Interviewer: The target is a DUF1850 domain-containing protein, with this sequence: MTALCISAGVASITLYVNSFTLAWMHSVEKIRWEEQWTIHDNALHVVLASVRGSGAGMEPPPDAHLINGTWQYTPHTPPLQTLRLAHSPFTQGYELCFGGECYALDALMPELLTLDTMVLEACER

The starting minibinder is: MSKIKLKAETEDGTKAEVELNEDGLVEKIKIETKNFSIEIEFYAFPLEDIRMILALYGIDLKDLQ

Backbone model:
């Protein structure tokens, strides 16, 4: 089965999905970033990036389009086996969206409360 | 030694299973909804500390059987 595996310290999550959204906020500019990812061929593929916010001076990529009040574009990130994310207990962290809902990663993995790194990987279970 | 499994189900069909080790500490949580399935593994996590995780899926800790 296709899955997203998330690990931090001794805790791990196996989420049985073939797609998810990774989202985060720039705290100063209040700009929400979202990336849609798919999982296939034992790799993570980012397929769409969306930027929503009130940030002045933000310059979208040349291929960005304004759709439903957000700038959208296709990132040039190559497929990844492993995605390492920084975590801070002092700032808003990442959200993971699946099944029609968004969840703070530190709420899904309480172990992140004391850790500064989490690892996302394409996995088959 | 055998693992203890506690289970709950919500009215909308979300199912939870919590696996405990022989000391009553949590090793795994499984959540299954109509939209996704998730497994969370711990080394040895206090049972009462999973309340907030279960609440994300509408499950009250006291309903585990």

Designer: All structures and changes in binding here are computed predictions, not measurements.

Interviewer: The first step changes binder Tyr43 to Lys, in a loop touching the target's Val10. What happens?

Designer: It ranks better and becomes the parent, the design that further mutations build on. Lysine touches Val10 just as tyrosine does, so the contacts don't explain the gain.

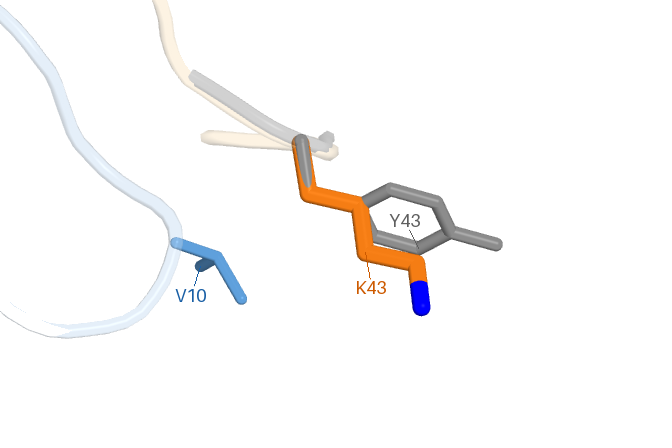
Tyr43 to Lys beside target Val10, with the old side chain gray, the new one orange and the target blue. Here and below, any dashes link polar atoms that lie close in one sampled model; the text counts only contacts that most of the models share.

Interviewer: Binder Phe36, also in a loop, rests against the target's Leu15, Phe98 and Gly99. What about Phe36 to Tyr?

Designer: It scores below the parent, so Phe36 stays. Tyrosine hydrogen-bonds to target Tyr103 but loses Leu15, while binder Leu56 gains target Leu108. The new polar bond may not repay the lost nonpolar contact.

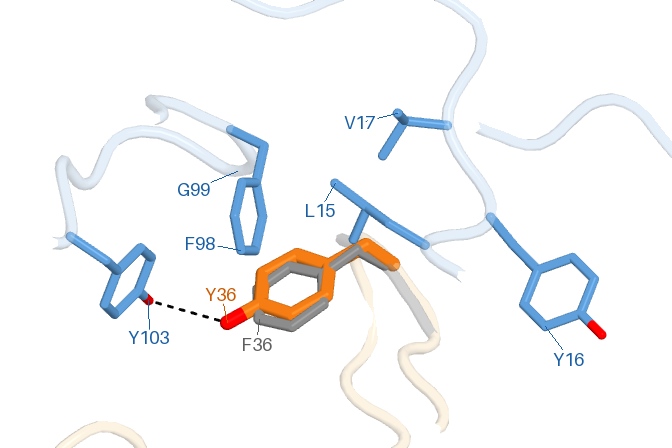
Phe36 to Tyr, with target Leu15, Phe98, Gly99 and Tyr103.

Interviewer: And Phe45 to Asn, where the binder's loop lays a ring against target Pro110?

Designer: The calculation disfavors it, and it is dropped. Asparagine makes no lasting contact with the target. Aromatic rings sit well against proline, so losing that pairing may be the cost, at least in this parent.

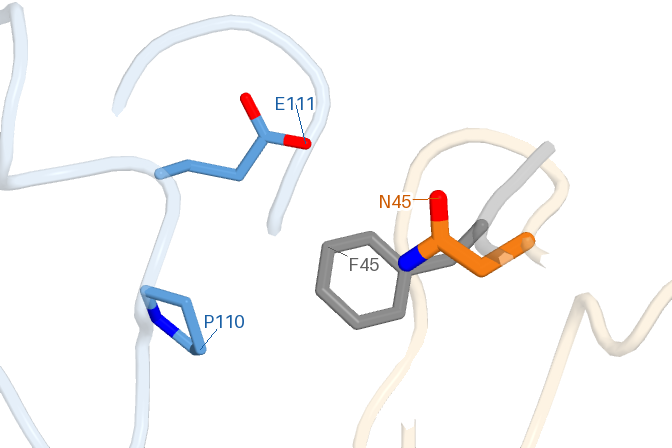
Phe45 to Asn, near target Pro110 and Glu111.

Interviewer: Ser37, on the binder's fourth strand, touches target Tyr16, and their backbones are hydrogen-bonded. How does Ser37 to Lys fare?

Designer: It comes out ahead in the prediction and is carried forward. Both interactions with Tyr16 persist, though binder Phe36 loses touch with target Leu15. Lysine's longer hydrocarbon stem may cover the tyrosine ring better than serine can.

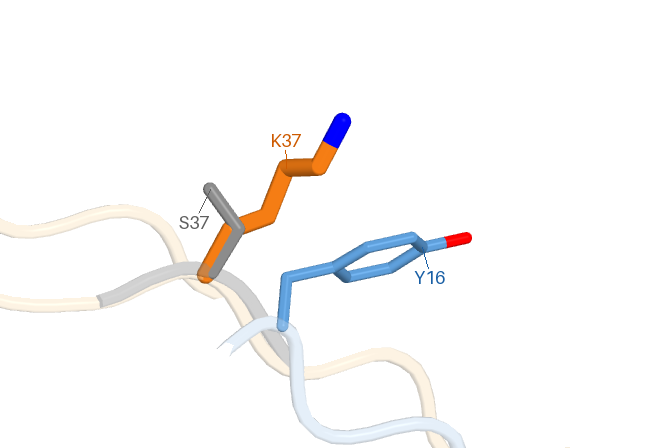
Ser37 to Lys, beside target Tyr16.

Interviewer: On the binder's helix, Tyr57 leans against target Tyr103. What does Tyr57 to Arg do?

Designer: It ranks far worse, so the parent stands. Arginine still touches Tyr103, hydrogen-bonds to it and forms a salt bridge with target Glu101. Charged groups pay a price for leaving water, and these bonds probably cannot offset both that and the missing ring.

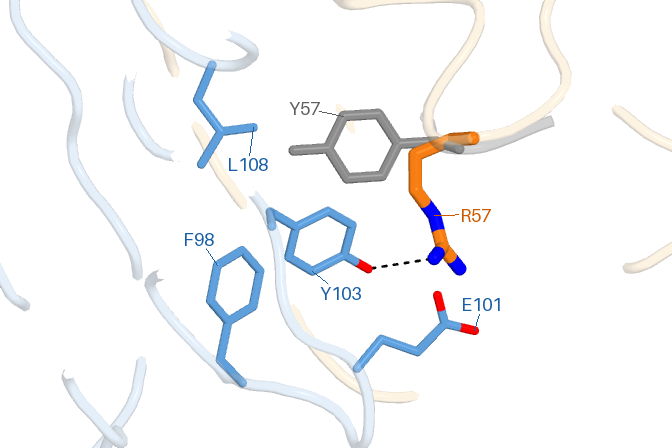
Tyr57 to Arg, with target Phe98, Glu101, Tyr103 and Leu108.

Interviewer: Its neighbor Leu56 contacts the target's Tyr103 and Ala107. What follows from Leu56 to Phe?

Designer: That variant is far less likely to bind, by the model, and is set aside. The ring keeps Ala107 but trades Tyr103 for Leu108. Elsewhere, binder Phe36, Lys43 and Ile53 lose target Gly99, Val10 and Pro110, respectively. Binder Phe42 gains target Ala11 and Leu112, and binder Glu39 hydrogen-bonds to target Tyr16. Such scattered changes suggest that the bulkier side chain shifts the whole binder.

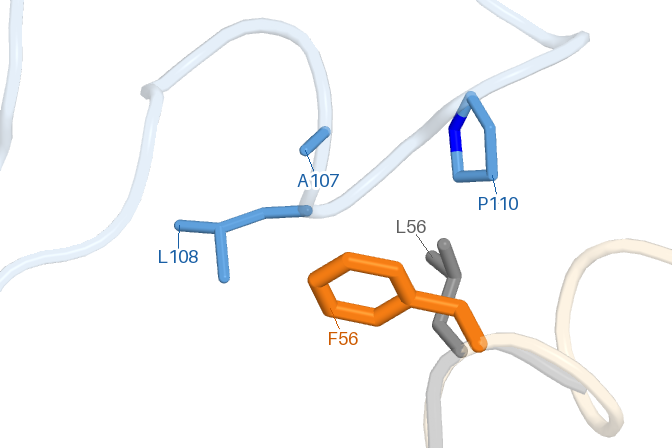
Leu56 to Phe, with the old binder laid onto the new pose, near target Ala107, Leu108 and Pro110.

Interviewer: Back at binder Tyr57, against target Tyr103, how about Tyr57 to Phe?

Designer: It scores far above the parent and replaces it. Phenylalanine keeps Tyr103 and also reaches target Leu108. Removing the hydroxyl probably lets the ring settle into a nonpolar patch, which would also fit arginine's poor showing.

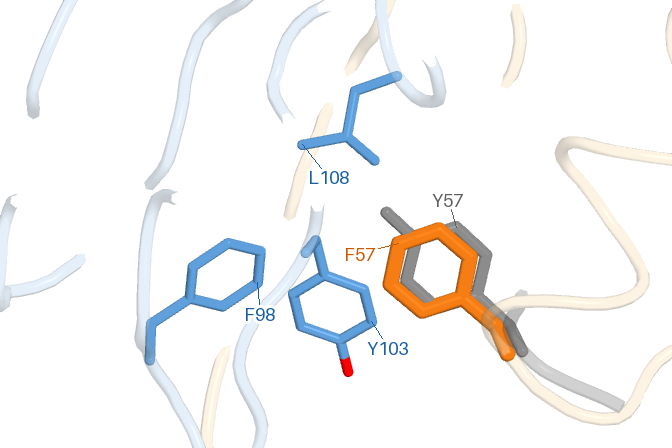
Tyr57 to Phe, with target Phe98, Tyr103 and Leu108.

Interviewer: In this parent, binder Phe36 touches the target's Phe98 and Gly99. What does Phe36 to Tyr do here?

Designer: It ranks about the same and is not kept. Tyrosine holds the same contacts. Phe36 now has no contact with target Leu15 to lose, which may be why the earlier penalty disappears.

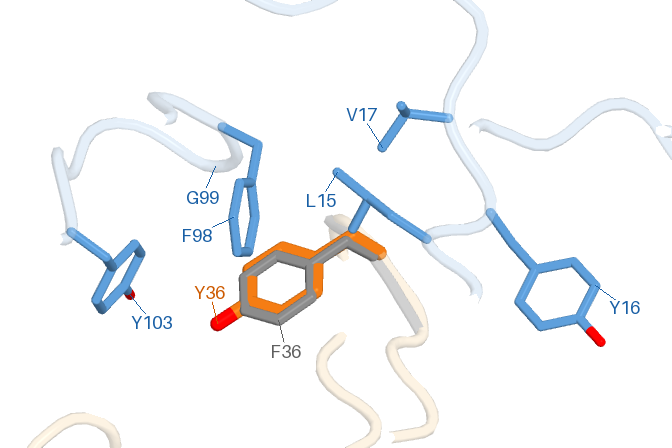
Phe36 to Tyr, among target Leu15, Phe98, Gly99 and Tyr103.

Interviewer: Binder Phe45 still lies against target Pro110. How does Phe45 to Gln compare?

Designer: It comes out about level, and Phe45 remains. Glutamine finds no stable partner, and binder Lys43 loses target Val10. The ring therefore seems dispensable in this parent. The contacts don't explain why asparagine fares worse, and both the side chain and the parent differ between those steps.

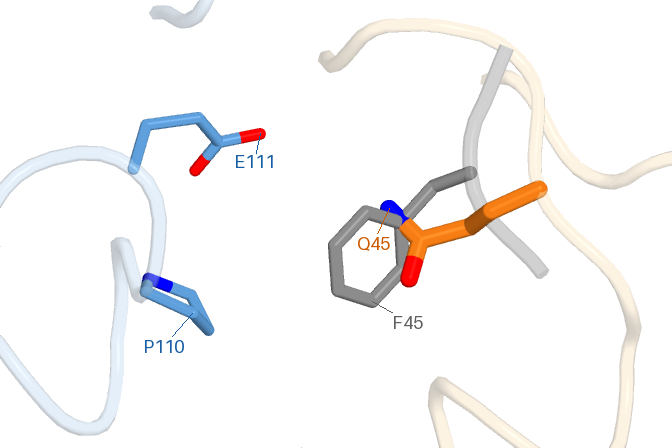
Phe45 to Gln, near target Pro110 and Glu111.

Interviewer: Ile38, on the binder's fourth strand, meets Ile13 and Leu15 on the target's strand. What about Ile38 to Leu?

Designer: The calculation has no real preference, so Ile38 stays. Leucine keeps Leu15 and loses Ile13. A nonpolar side chain of the same size apparently fills the space well enough.

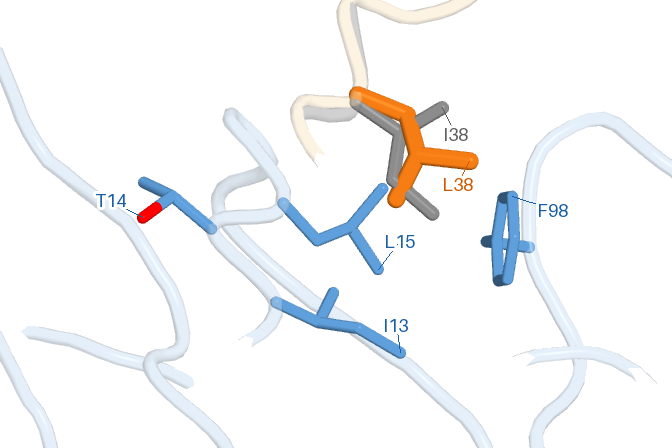
Ile38 to Leu, with target Ile13, Thr14, Leu15 and Phe98.

Interviewer: And Lys37 to Ile, where the binder lies against target Tyr16 and pairs with its backbone?

Designer: It scores about even with the parent, which keeps Lys37. Isoleucine preserves both interactions, and binder Glu39 gains a hydrogen bond to Tyr16. This suggests that lysine's advantage over serine comes from added hydrocarbon more than from charge.

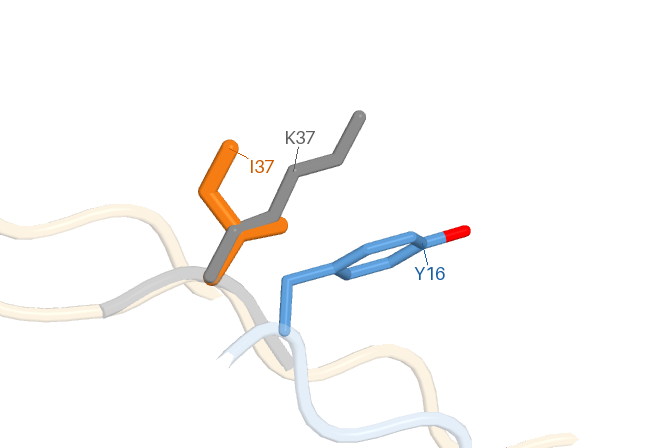
Lys37 to Ile, beside target Tyr16.

Interviewer: Further along that strand, binder Glu39 pairs its backbone with target Thr14 and touches Tyr16. What happens with Glu39 to Val?

Designer: The ranking is essentially unchanged, and the parent stands. Valine retains the backbone hydrogen bond but no longer reaches Tyr16, so that contact seems to add little.

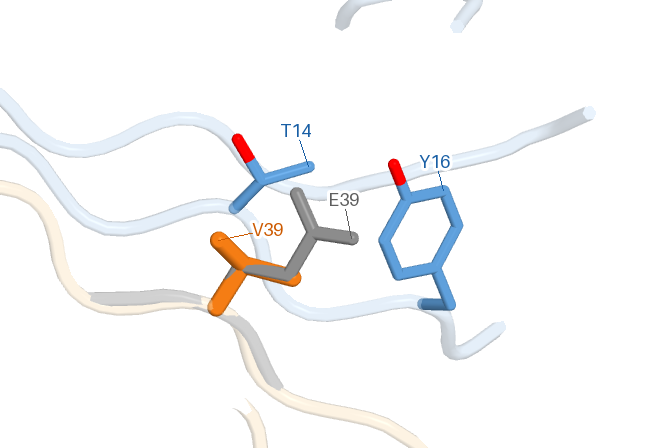
Glu39 to Val, with target Thr14 and Tyr16.

Interviewer: What about Glu39 to Ile, starting from the same contacts with target Thr14 and Tyr16?

Designer: It also ranks alongside the parent and is not adopted. Isoleucine keeps both the backbone bond and the Tyr16 contact, so the negative charge appears unnecessary.

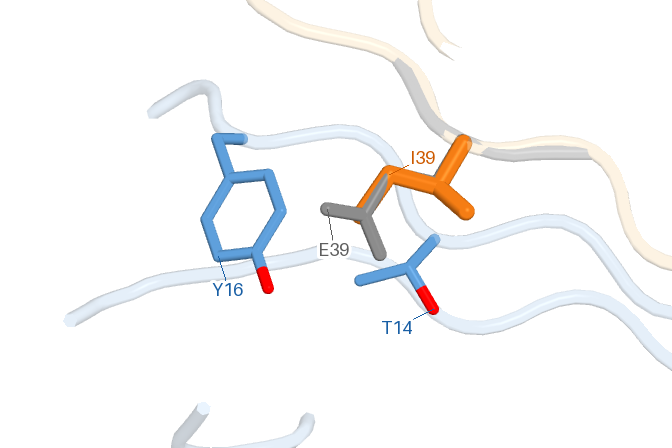
Glu39 to Ile, with target Thr14 and Tyr16.

Interviewer: Returning to binder Ile38, against target Ile13 and Leu15, how does Ile38 to Ser fare?

Designer: It comes out far behind in the prediction and is discarded. The model cannot place this binder reliably, so there are no new contacts to describe. Since leucine is tolerated, the likely problem is lost nonpolar bulk where the strands meet.

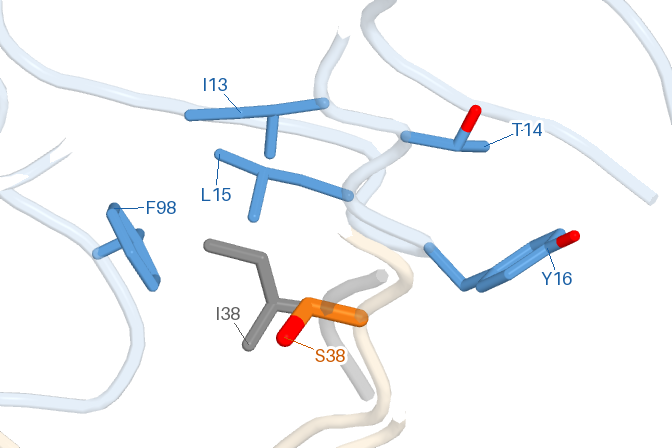
Ile38 to Ser, with target Ile13, Leu15 and Phe98.

Interviewer: What does Phe36 to Met do, at the binder's contact with target Phe98 and Gly99?

Designer: It ranks worse, so Phe36 is retained. Methionine touches the same residues, but a flexible chain may fit them less well than the flat ring that phenylalanine and tyrosine share.

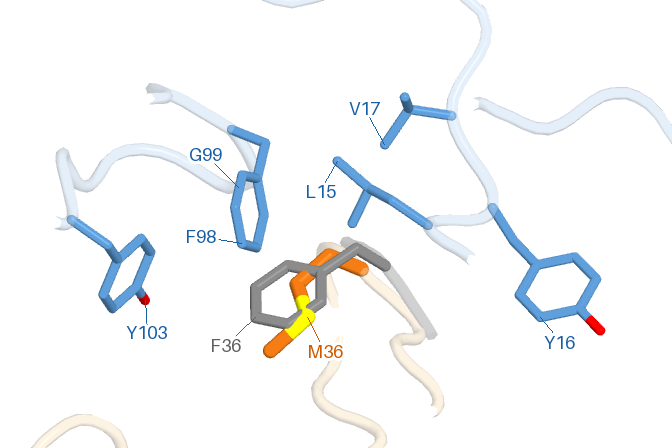
Phe36 to Met, with target Leu15, Phe98, Gly99 and Tyr103.

Interviewer: And Glu39 to Leu, where the binder pairs with target Thr14 and touches Tyr16?

Designer: It scores much like the parent, and Glu39 stays. Leucine keeps the backbone bond and loses Tyr16. Together with valine and isoleucine, it suggests that this position works mainly through its backbone.

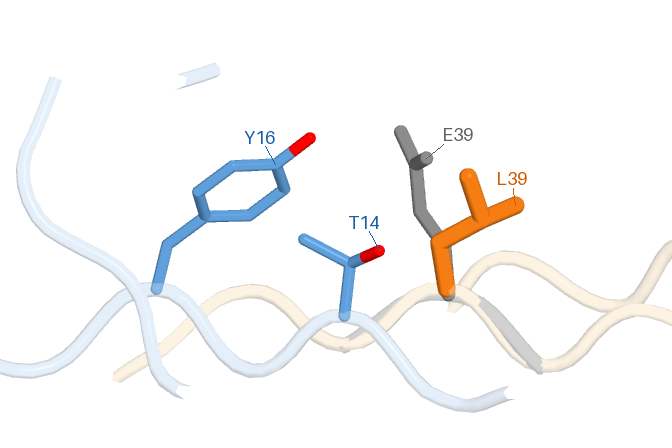
Glu39 to Leu, with target Thr14 and Tyr16.

Interviewer: Phe42, in a binder loop, rests against Glu111 in a target helix. What comes of Phe42 to Lys?

Designer: It is less likely to bind, by the model, and is dropped. Lysine forms a salt bridge with Glu111, but binder Phe45 and Ile53 both lose target Pro110. The ring may help seat this region in a way the charge pair cannot.

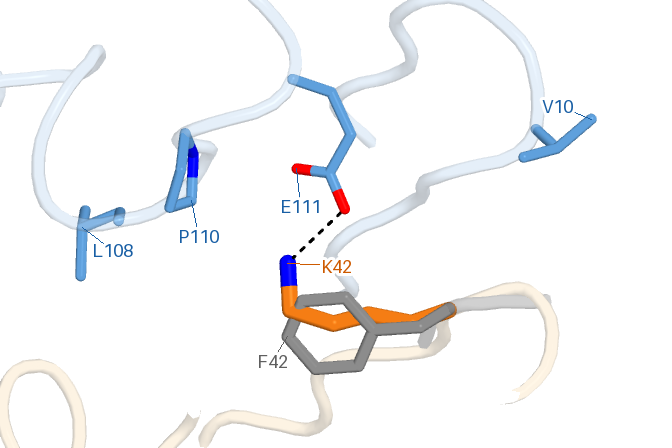
Phe42 to Lys, with target Val10, Leu108, Pro110 and Glu111.

Interviewer: Which design is best overall?

Designer: The one carrying Ser37 to Lys, Tyr43 to Lys and Tyr57 to Phe. It ranks far better than the start, and its interface is predicted with confidence. Its sequence is: MSKIKLKAETEDGTKAEVELNEDGLVEKIKIETKNFKIEIEFKAFPLEDIRMILALFGIDLKDLQ

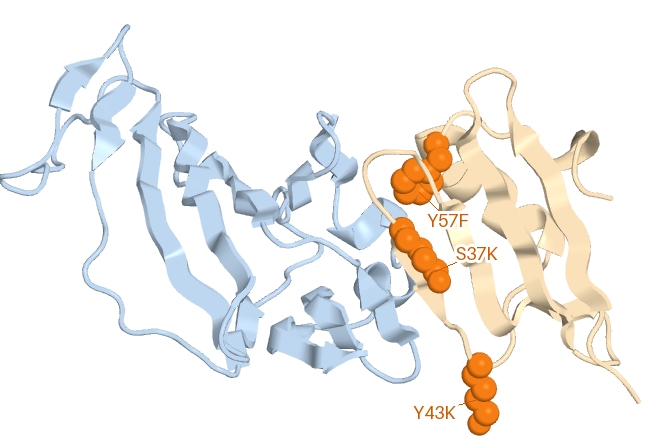
The final complex, with the target pale blue, the binder pale orange and the side chains that differ from the start as orange spheres.

Interviewer: So what does this target want from a binder?

Designer: The predictions favor a paired strand flanked by nonpolar contacts. Binder positions 37, 39 and 41 make backbone hydrogen bonds to target Tyr16, Thr14 and Ser12. Position 37 does better with lysine or isoleucine than with serine, while 39 accepts every replacement tried. Position 38 needs nonpolar bulk, isoleucine or leucine, against target Leu15, with binder Ile40 covering target Ile13.

On the binder's helix, the calculation favors leucine at 56 and phenylalanine at 57, against target Tyr103 and Leu108. In the loops, it prefers an aromatic ring at 36, phenylalanine over lysine at 42, and lysine over tyrosine at 43. Binder Phe45 and Ile53 cover target Pro110, though the evidence for needing a ring at 45 is mixed.

The predictions argue against a small polar residue at 38, a bulky ring at 56, and trading the rings at 42 or 57 for positive charges, even when a salt bridge forms.